The binder covers a mostly helical surface of a phage tail assembly chaperone from Ligilactobacillus acidipiscis. Hydrophobic and polar side chains mingle along these helices, and a short, acidic loop also forms part of the site. The binder is a nanobody of 120 residues. All structures and binding effects described here come from computation and should not be taken as experimental results.

Target sequence: MKIKVEQFKKTPFEVKASNKNVTAAYELQLNFAKVSQKMEQEDIDPMDIMQLNLDTTNHVIQFVCDILKLNDKQKDILEDMETQETTELATRISMRLMGMSEAEIASANEDKNGEEESPKK

Starting nanobody: EVQLAESGGGLVEPGGSLRLSCAASGRVENIAVIGWGRQAPGKQRELVATITRGGILRYVDSVKGRFTISRDNAKNTVYLQMNSLKPEDTAVYYCNARFSIQLNIYGMSWGQGTQVTVSS

Backbone model:
């Protein structure tokens, strides 16, 4: 599949939906779900939250590096990106690996409060 | 960011009641869990009661049946009704919120604390 990330290069990345890449995508999404569950269900102190945020940030960065096979220059660009941008990129890549199209991802991420008016038929 | 302001602490006799209030402000829509912790002198802070966005309530065993957490979403305020108070409930009570800062990144806010003293 082709994934365009203009921050790194003008041409799309060629990403194989291999068992390794698809497994990594599910692992990323499962870790997001586990962190969300811990925030609601466990007695967590501030240090635990900081550690979970650090682990999440590192996991996201490593996932993008591994899936896109970034070179050293591209890794430096990724490390300098805002955390929200990096997490959104990782989420988009993981959803693509799990079989969603770019259009489906865009629709799933649409904020009801900040969106265009509903389509009329 | 979420800011928290507690009120309602004081001095009561054993068996008495108090109601604590916590007013939340800022990005309150991002709160995943809000509730109360307490810290007695020389002891570690402990969770007392929490309420999730979905309305799930949790209490530490030592307060079950005596304390009730509730929420008024119109006022962005969380209450802790404390009944049948005991000397061992003496502590500074802190409002606490866990919230989403951005996708999969979380933060925590604490209030300034309100003193509850249970003494004859």
């Amino acid at each position: 599949m082709k994934i365009k990330v203009e921050q790194f290069k003008k041409t799309p990345f060629e990403v194989k939906a291999s068992n390794k890449n698809v497994t990594a995508a599910y692992e990323l999404q499962l870790n997001f779900a586990k962190v969300s569950q811990k925030m609601e269900q466990e007695d967590i102190d501030p240090m635990d939250i900081m550690q979970l945020n650090l682990d999440t940030t590192n996991h996201v960065i490593q996932f993008v590096c591994d899936i896109l096979k970034l070179n050293d220059k591209q890794k430096d660009i990724l490390e300098d990106m805002e955390t929200q941008e990096t997490t959104e990129l990782a989420t988009r890549i993981s959803m693509r690996l799990m079989g969603m199209s770019e259009a489906e991802i865009a629709s799933a991420n649409e904020d009801k409060n900040g969106e265009e008016e509903s389509p009329k038929k | 960011e979420v800011q928290l302001a507690e009120s309602g602490g004081g001095l009561v006799e054993p068996g008495g009641s108090l109601r604590l209030s916590c007013a939340a402000s800022g990005r309150v829509e991002n709160i995943a869990v809000i509730g109360w912790g307490r810290q007695a002198p020389g002891k570690q802070r402990e969770l007392v009661a929490t309420i999730t966005r979905g309305g799930i309530l949790r209490y530490v065993d030592s307060v079950k049946g005596r304390f009730t957490i509730s929420r008024d979403n119109a006022k962005n305020t969380v209450y802790l009704q404390m009944n049948s108070l005991k000397p061992e409930d003496t502590a500074v009570y802190y409002c606490n919120a866990r919230f989403s800062i951005q996708l999969n990144i979380y933060g925590m806010s604490w209030g300034q604390g309100t003193q509850v003293t249970v003494s004859s």

Residues are numbered sequentially along each chain, without an antibody numbering scheme. In the starting model, the nanobody's CDR3 loop lies across the helices, while CDR1, CDR2 and framework residue L47 meet the target between E40 and D43. Each mutant is made from the running best and compared with it, beginning with this design.

Q: A32I, in CDR1: keep or toss, binding-wise?

A: Keep; predicted binding improves. Alanine only grazes target E40, whereas isoleucine rests against it, and binder R98 gains a hydrogen bond to the backbone of target M39. The larger hydrophobic side chain probably fills a gap and helps seat the neighboring loop. This mutant becomes the running best.

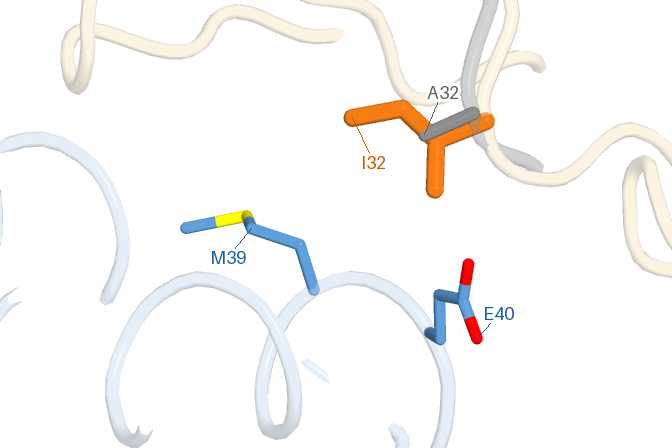
A32I beside target M39 and E40, with the old side chain in gray, the new one in orange and target residues in blue. These views use one predicted model apiece and draw its polar contacts as dashes; the discussion ignores those that don't recur across predictions.

Q: Is G107Q, in CDR3, likely to make the binder stickier toward the target?

A: No, predicted binding is about unchanged. Glutamine, like glycine, only brushes target I49, so its extra atoms seem to find nothing useful to do. The running best keeps G107.

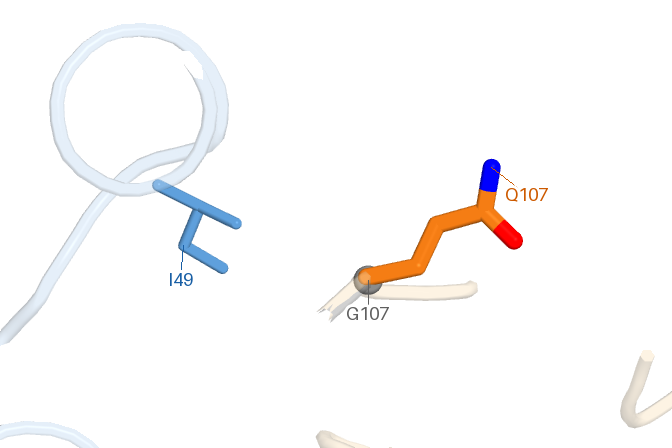
G107Q beside target I49.

Q: Statement: M108W, in CDR3, would impair recognition of the target. True?

A: Not true; recognition is predicted to hold steady. Methionine lies against target I44, D45, P46 and I49. Tryptophan keeps P46 and I49 but exchanges the others for M50, apparently an even trade. M108 stays.

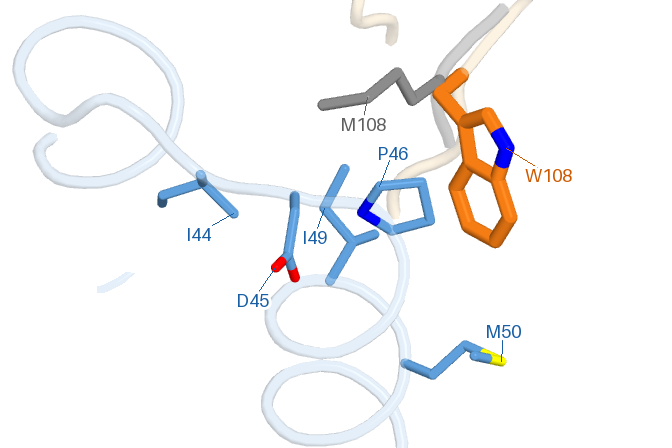
M108W with target I44, D45, P46, I49 and M50.

Q: Evaluate R98F, in CDR3: better binder, worse binder, or equivalent?

A: A far worse binder, by prediction. Arginine hydrogen-bonds to the backbone of target M39 and E42, and with phenylalanine the nanobody can no longer be placed reliably on the target. Arginine's guanidinium group is well suited to backbone carbonyls, whereas a phenyl ring has no donor to offer them, which probably explains the loss. R98 stays.

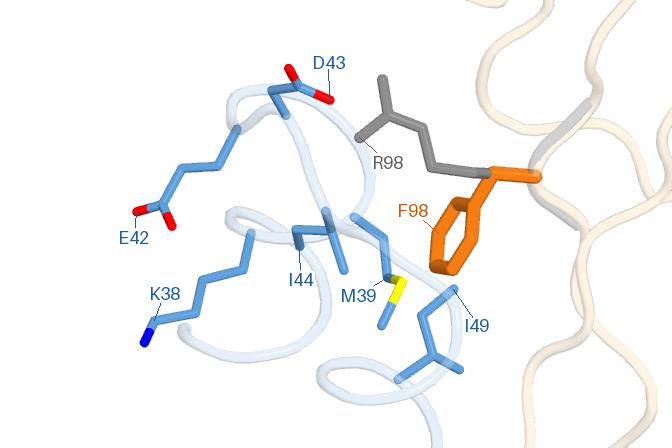
R98F laid onto the earlier design's pose, near target M39, E42, D43 and I44.

Q: V33Y, in CDR1: keep or toss?

A: Toss; predicted binding falls sharply. Valine sits against target E40, while the tyrosine mutant has no dependable bound structure. A likely reading is that the space fits a compact side chain and cannot hold an aromatic ring.

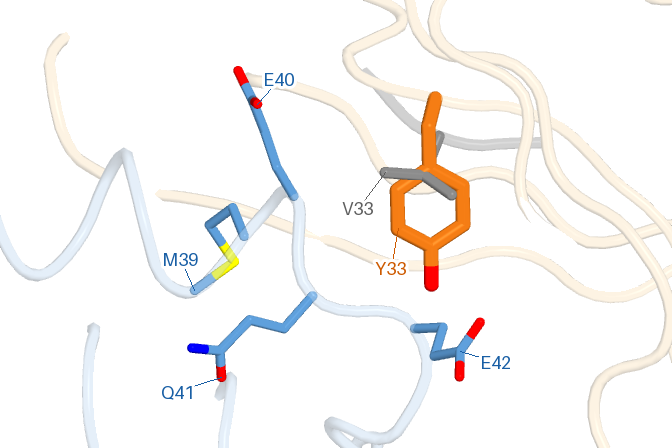
V33Y with target M39, E40, Q41 and E42.

Q: Is Y106R, in CDR3, likely to make the binder stickier?

A: No, it is predicted to be much less sticky. Tyrosine nestles against target V35 and M39, and its backbone hydrogen-bonds to target N53. With arginine, no convincing complex emerges. Replacing a broad ring with a flexible, charged chain plausibly suits this hydrophobic patch poorly. Y106 stays.

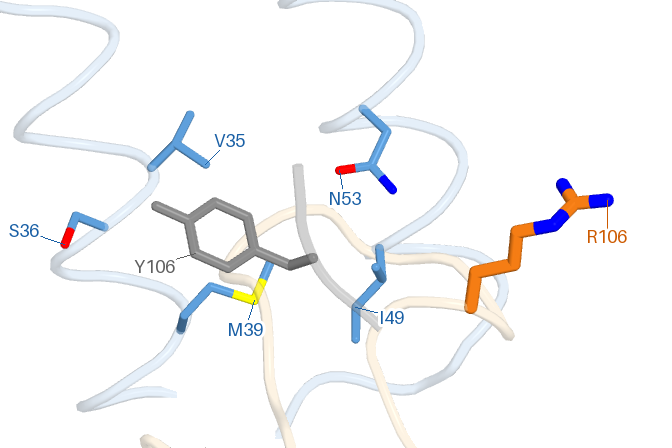
Y106R laid onto the earlier design's pose, near target V35, S36, M39 and N53.

Q: Statement: G107Y would impair recognition of the target. True?

A: True; predicted recognition is severely impaired. Glycine hardly meets target I49, yet tyrosine leaves the binding arrangement uncertain, so lost contacts do not explain the result. Since glutamine is tolerated, glycine itself is not required; the trouble may be the rigid bulk of the ring. The mutation is dropped.

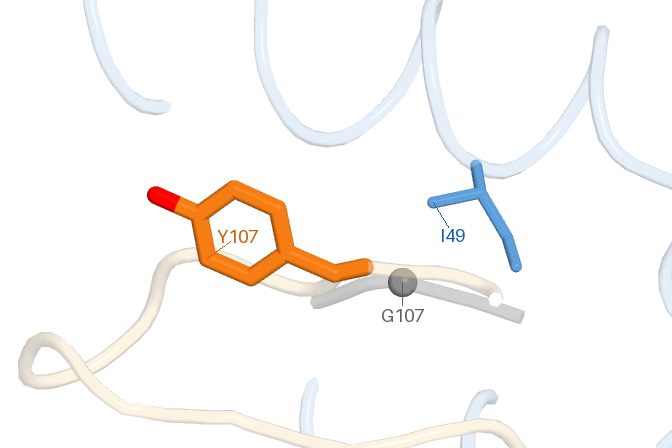
G107Y beside target I49.

Q: Evaluate R98Q: better binder, worse binder, or equivalent?

A: A much worse binder in the model. Where arginine bonds to the backbone of target M39 and E42, glutamine yields no trustworthy placement. Glutamine can donate hydrogen bonds, but it is shorter and uncharged. Together with R98F, this suggests that the site needs arginine's reach, its positive charge near the acidic loop, or both. R98 is retained.

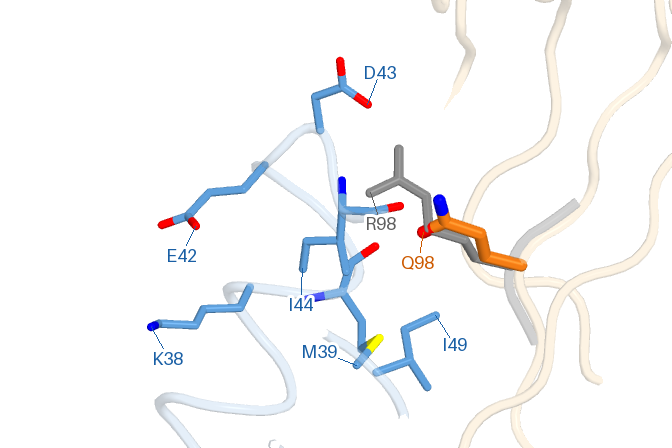
R98Q laid onto the earlier design's pose, near target M39, E42, D43 and I44.

Q: Y106L: keep or toss, as far as binding goes?

A: Toss; computed binding worsens greatly. Tyrosine's fit against target V35 and M39 gives way to a poorly defined complex. Leucine is hydrophobic, so that property alone is evidently insufficient. Both leucine and arginine lack the aromatic ring, whose shape may cover the patch and position the backbone for its bond to target N53.

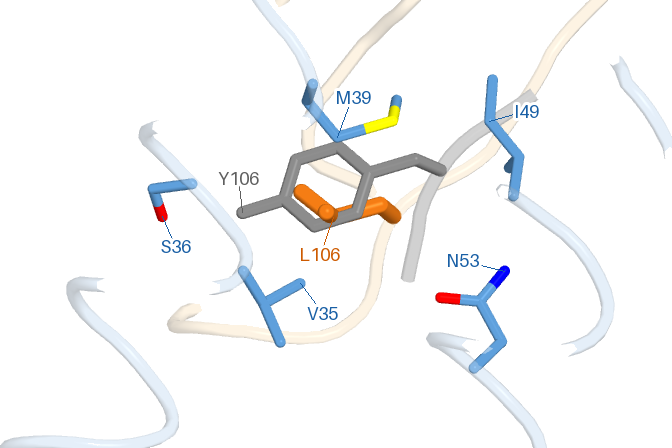
Y106L with target V35, S36, M39, I49 and N53.

Q: Is L103N, in CDR3, likely to make the binder stickier?

A: No, stickiness is expected to stay about the same. Leucine leans on target T87, while asparagine only skims T87 and K112. Loosening this contact costs little, which suggests that it carries little of the interface. The running best keeps L103.

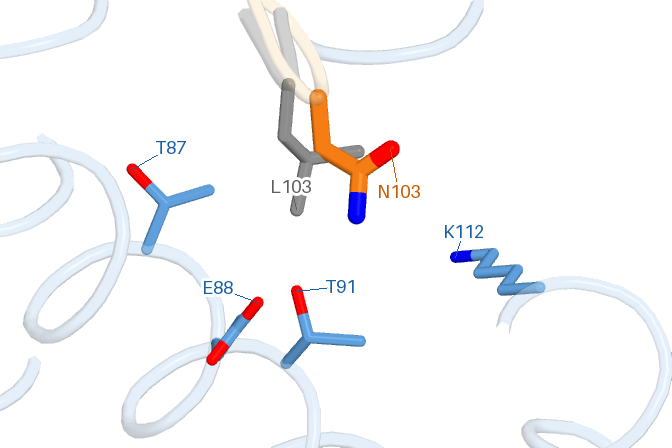
L103N with target T87, E88, T91 and K112.

Q: Statement: I32M would impair recognition of the target. True?

A: Not true; modelled recognition stays level. Methionine preserves isoleucine's contact with target E40 and also reaches M39. Elsewhere, binder R98 settles against target M39, and binder Y106 against target S36. These additions bring no clear benefit, perhaps because isoleucine already fills the useful space and flexible methionine costs more to hold still. I32 stays.

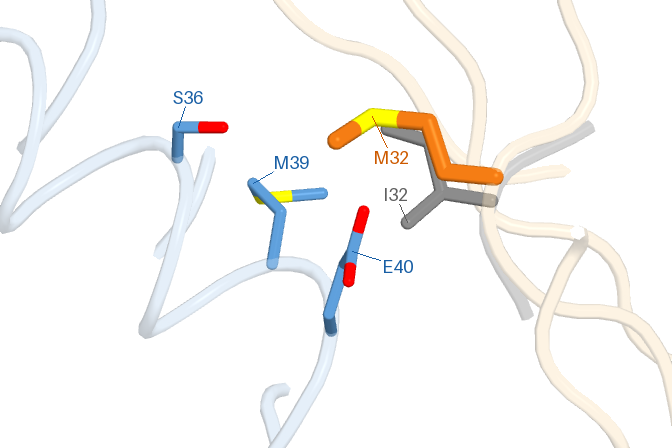
I32M with target S36, M39 and E40.

Q: Evaluate V33F: better, worse, or equivalent?

A: Predicted binding is far worse. Valine tucks against target E40, but phenylalanine, like tyrosine, leaves no credible bound arrangement. Omitting the hydroxyl rescues nothing, which points to ring size as the shared problem. V33 stays.

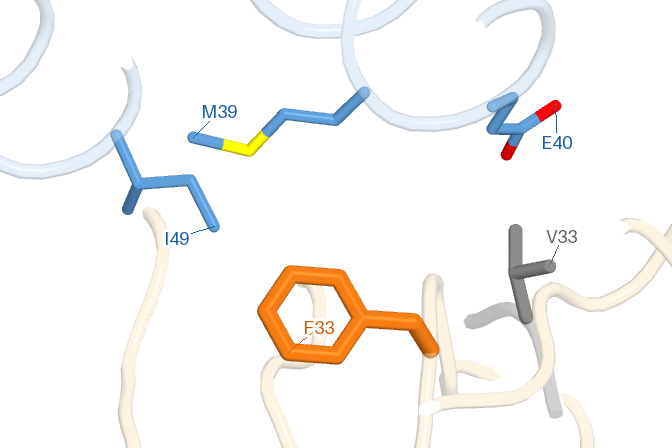
V33F with target M39, E40 and I49.

Q: M108I: keep or toss, binding-wise?

A: Toss; predicted binding drops steeply. Methionine runs along target I44, D45, P46 and I49, whereas the isoleucine mutant cannot be positioned with confidence. The larger tryptophan is tolerated, so overall bulk is an unlikely cause. Isoleucine branches right next to the backbone, which may crowd or reshape this end of CDR3.

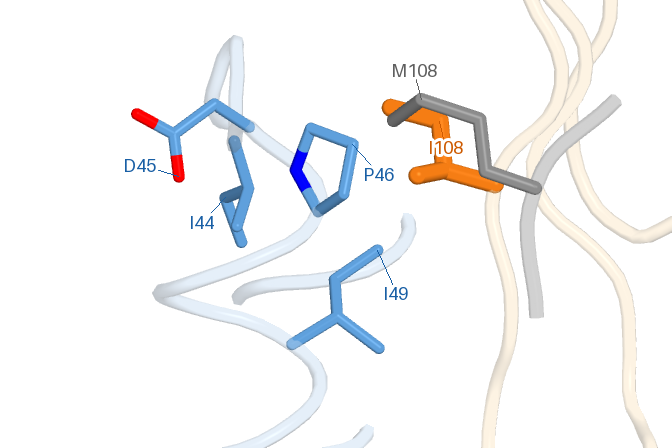
M108I with target I44, D45, P46 and I49.

Q: Is N104H, in CDR3, likely to make the binder stickier?

A: Yes, it is predicted to be stickier. Histidine retains asparagine's contact with target F32 and adds T87, while binder I105 comes to rest on target T56. A small, polar ring plausibly suits a spot between an aromatic side chain and a hydroxyl-bearing one. N104H joins A32I in the running best.

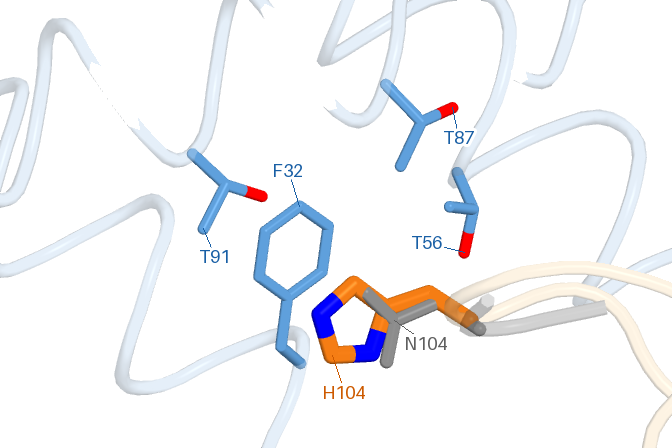
N104H with target F32, T56, T87 and T91.

Q: Statement: H104F would impair recognition of the target. True?

A: True; recognition is predicted to suffer badly. Phenylalanine still meets target F32 but loses histidine's contact with T87, and the nanobody shifts on the target. Asparagine and histidine are both smaller and more polar, so a larger, wholly nonpolar ring may not fit the same arrangement. H104 stays.

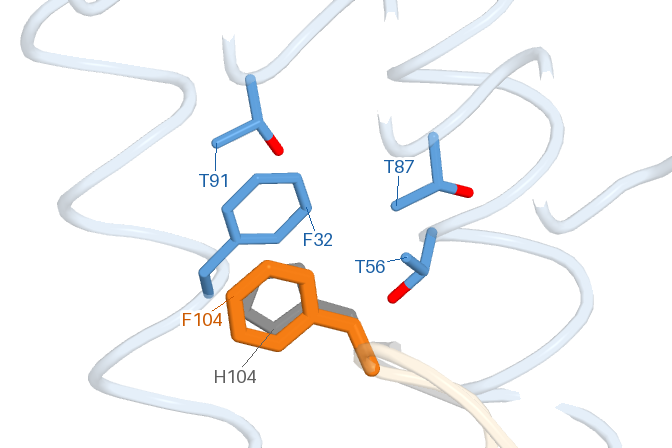
H104F with target F32, T56, T87 and T91.

Q: Evaluate I32N: better binder, worse binder, or equivalent?

A: A worse binder, as computed. Isoleucine presses against target E40, whereas asparagine scarcely reaches it, much like the original alanine. With isoleucine and methionine faring alike, the position appears to reward a fairly large hydrophobic side chain, which can lie along the nonpolar stem of glutamate. I32 is retained.

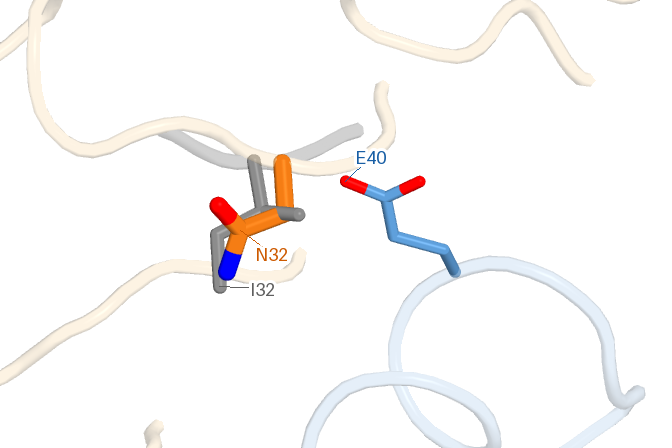
I32N beside target E40.

Q: M108E: keep or toss?

A: Keep; modelled binding improves. In the running best, methionine contacts target I44, P46 and I49, and glutamate retains only I49. The gains lie elsewhere: the backbone of binder L47 hydrogen-bonds to target D43, and CDR2 residues T52 and R58 lie against target E40 and Q41, respectively. Like methionine and tryptophan, glutamate has no branch next to the backbone, and it may let the nanobody settle more favorably. The contacts show no clear role for its charge. M108E is carried forward.

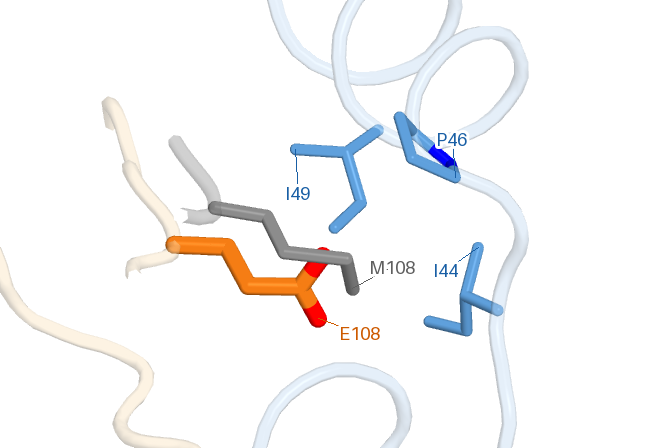
M108E with target I44, P46 and I49.

The best design overall combines A32I, N104H and M108E. It is predicted to bind far better than the starting nanobody, and its interface is modelled with confidence.

Final nanobody: EVQLAESGGGLVEPGGSLRLSCAASGRVENIIVIGWGRQAPGKQRELVATITRGGILRYVDSVKGRFTISRDNAKNTVYLQMNSLKPEDTAVYYCNARFSIQLHIYGESWGQGTQVTVSS

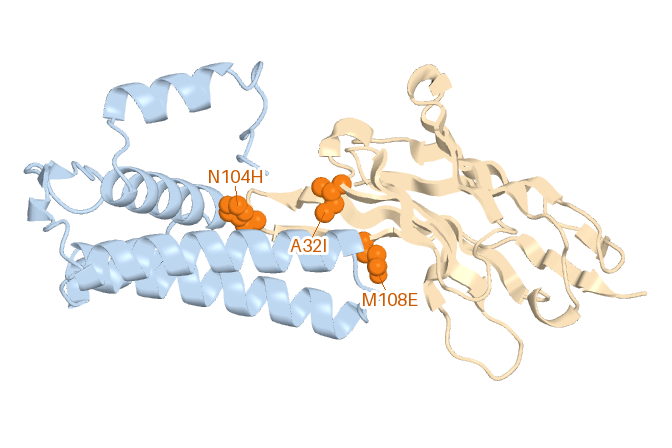
The whole final complex, with the target in pale blue, the binder in pale orange and the side chains from A32I, N104H and M108E as orange spheres.

For this target, the predictions favor an interface anchored by CDR3. Binder position 98 calls for arginine, which in the final model hydrogen-bonds to the backbone of target M39, E42 and I44. Position 106 calls for tyrosine, lying over target V35, S36 and M39 with its backbone bonded to N53. In CDR1, the predictions favor compact valine at 33 against target E40, and a sizeable hydrophobic residue, isoleucine or methionine, at 32 near target M39 and E40. Among the residues tried, histidine does best at binder position 104, beside target F32, and glutamate at 108, beside target I49. Binder position 103 accepts leucine or asparagine, and 107 accepts glycine or glutamine.

The predictions disfavor giving up the binder's R98 or Y106, even for a side chain that shares some of their chemistry. They also argue against aromatic rings at 33, tyrosine at 107, phenylalanine at 104, isoleucine at 108, and small or short polar side chains at 32.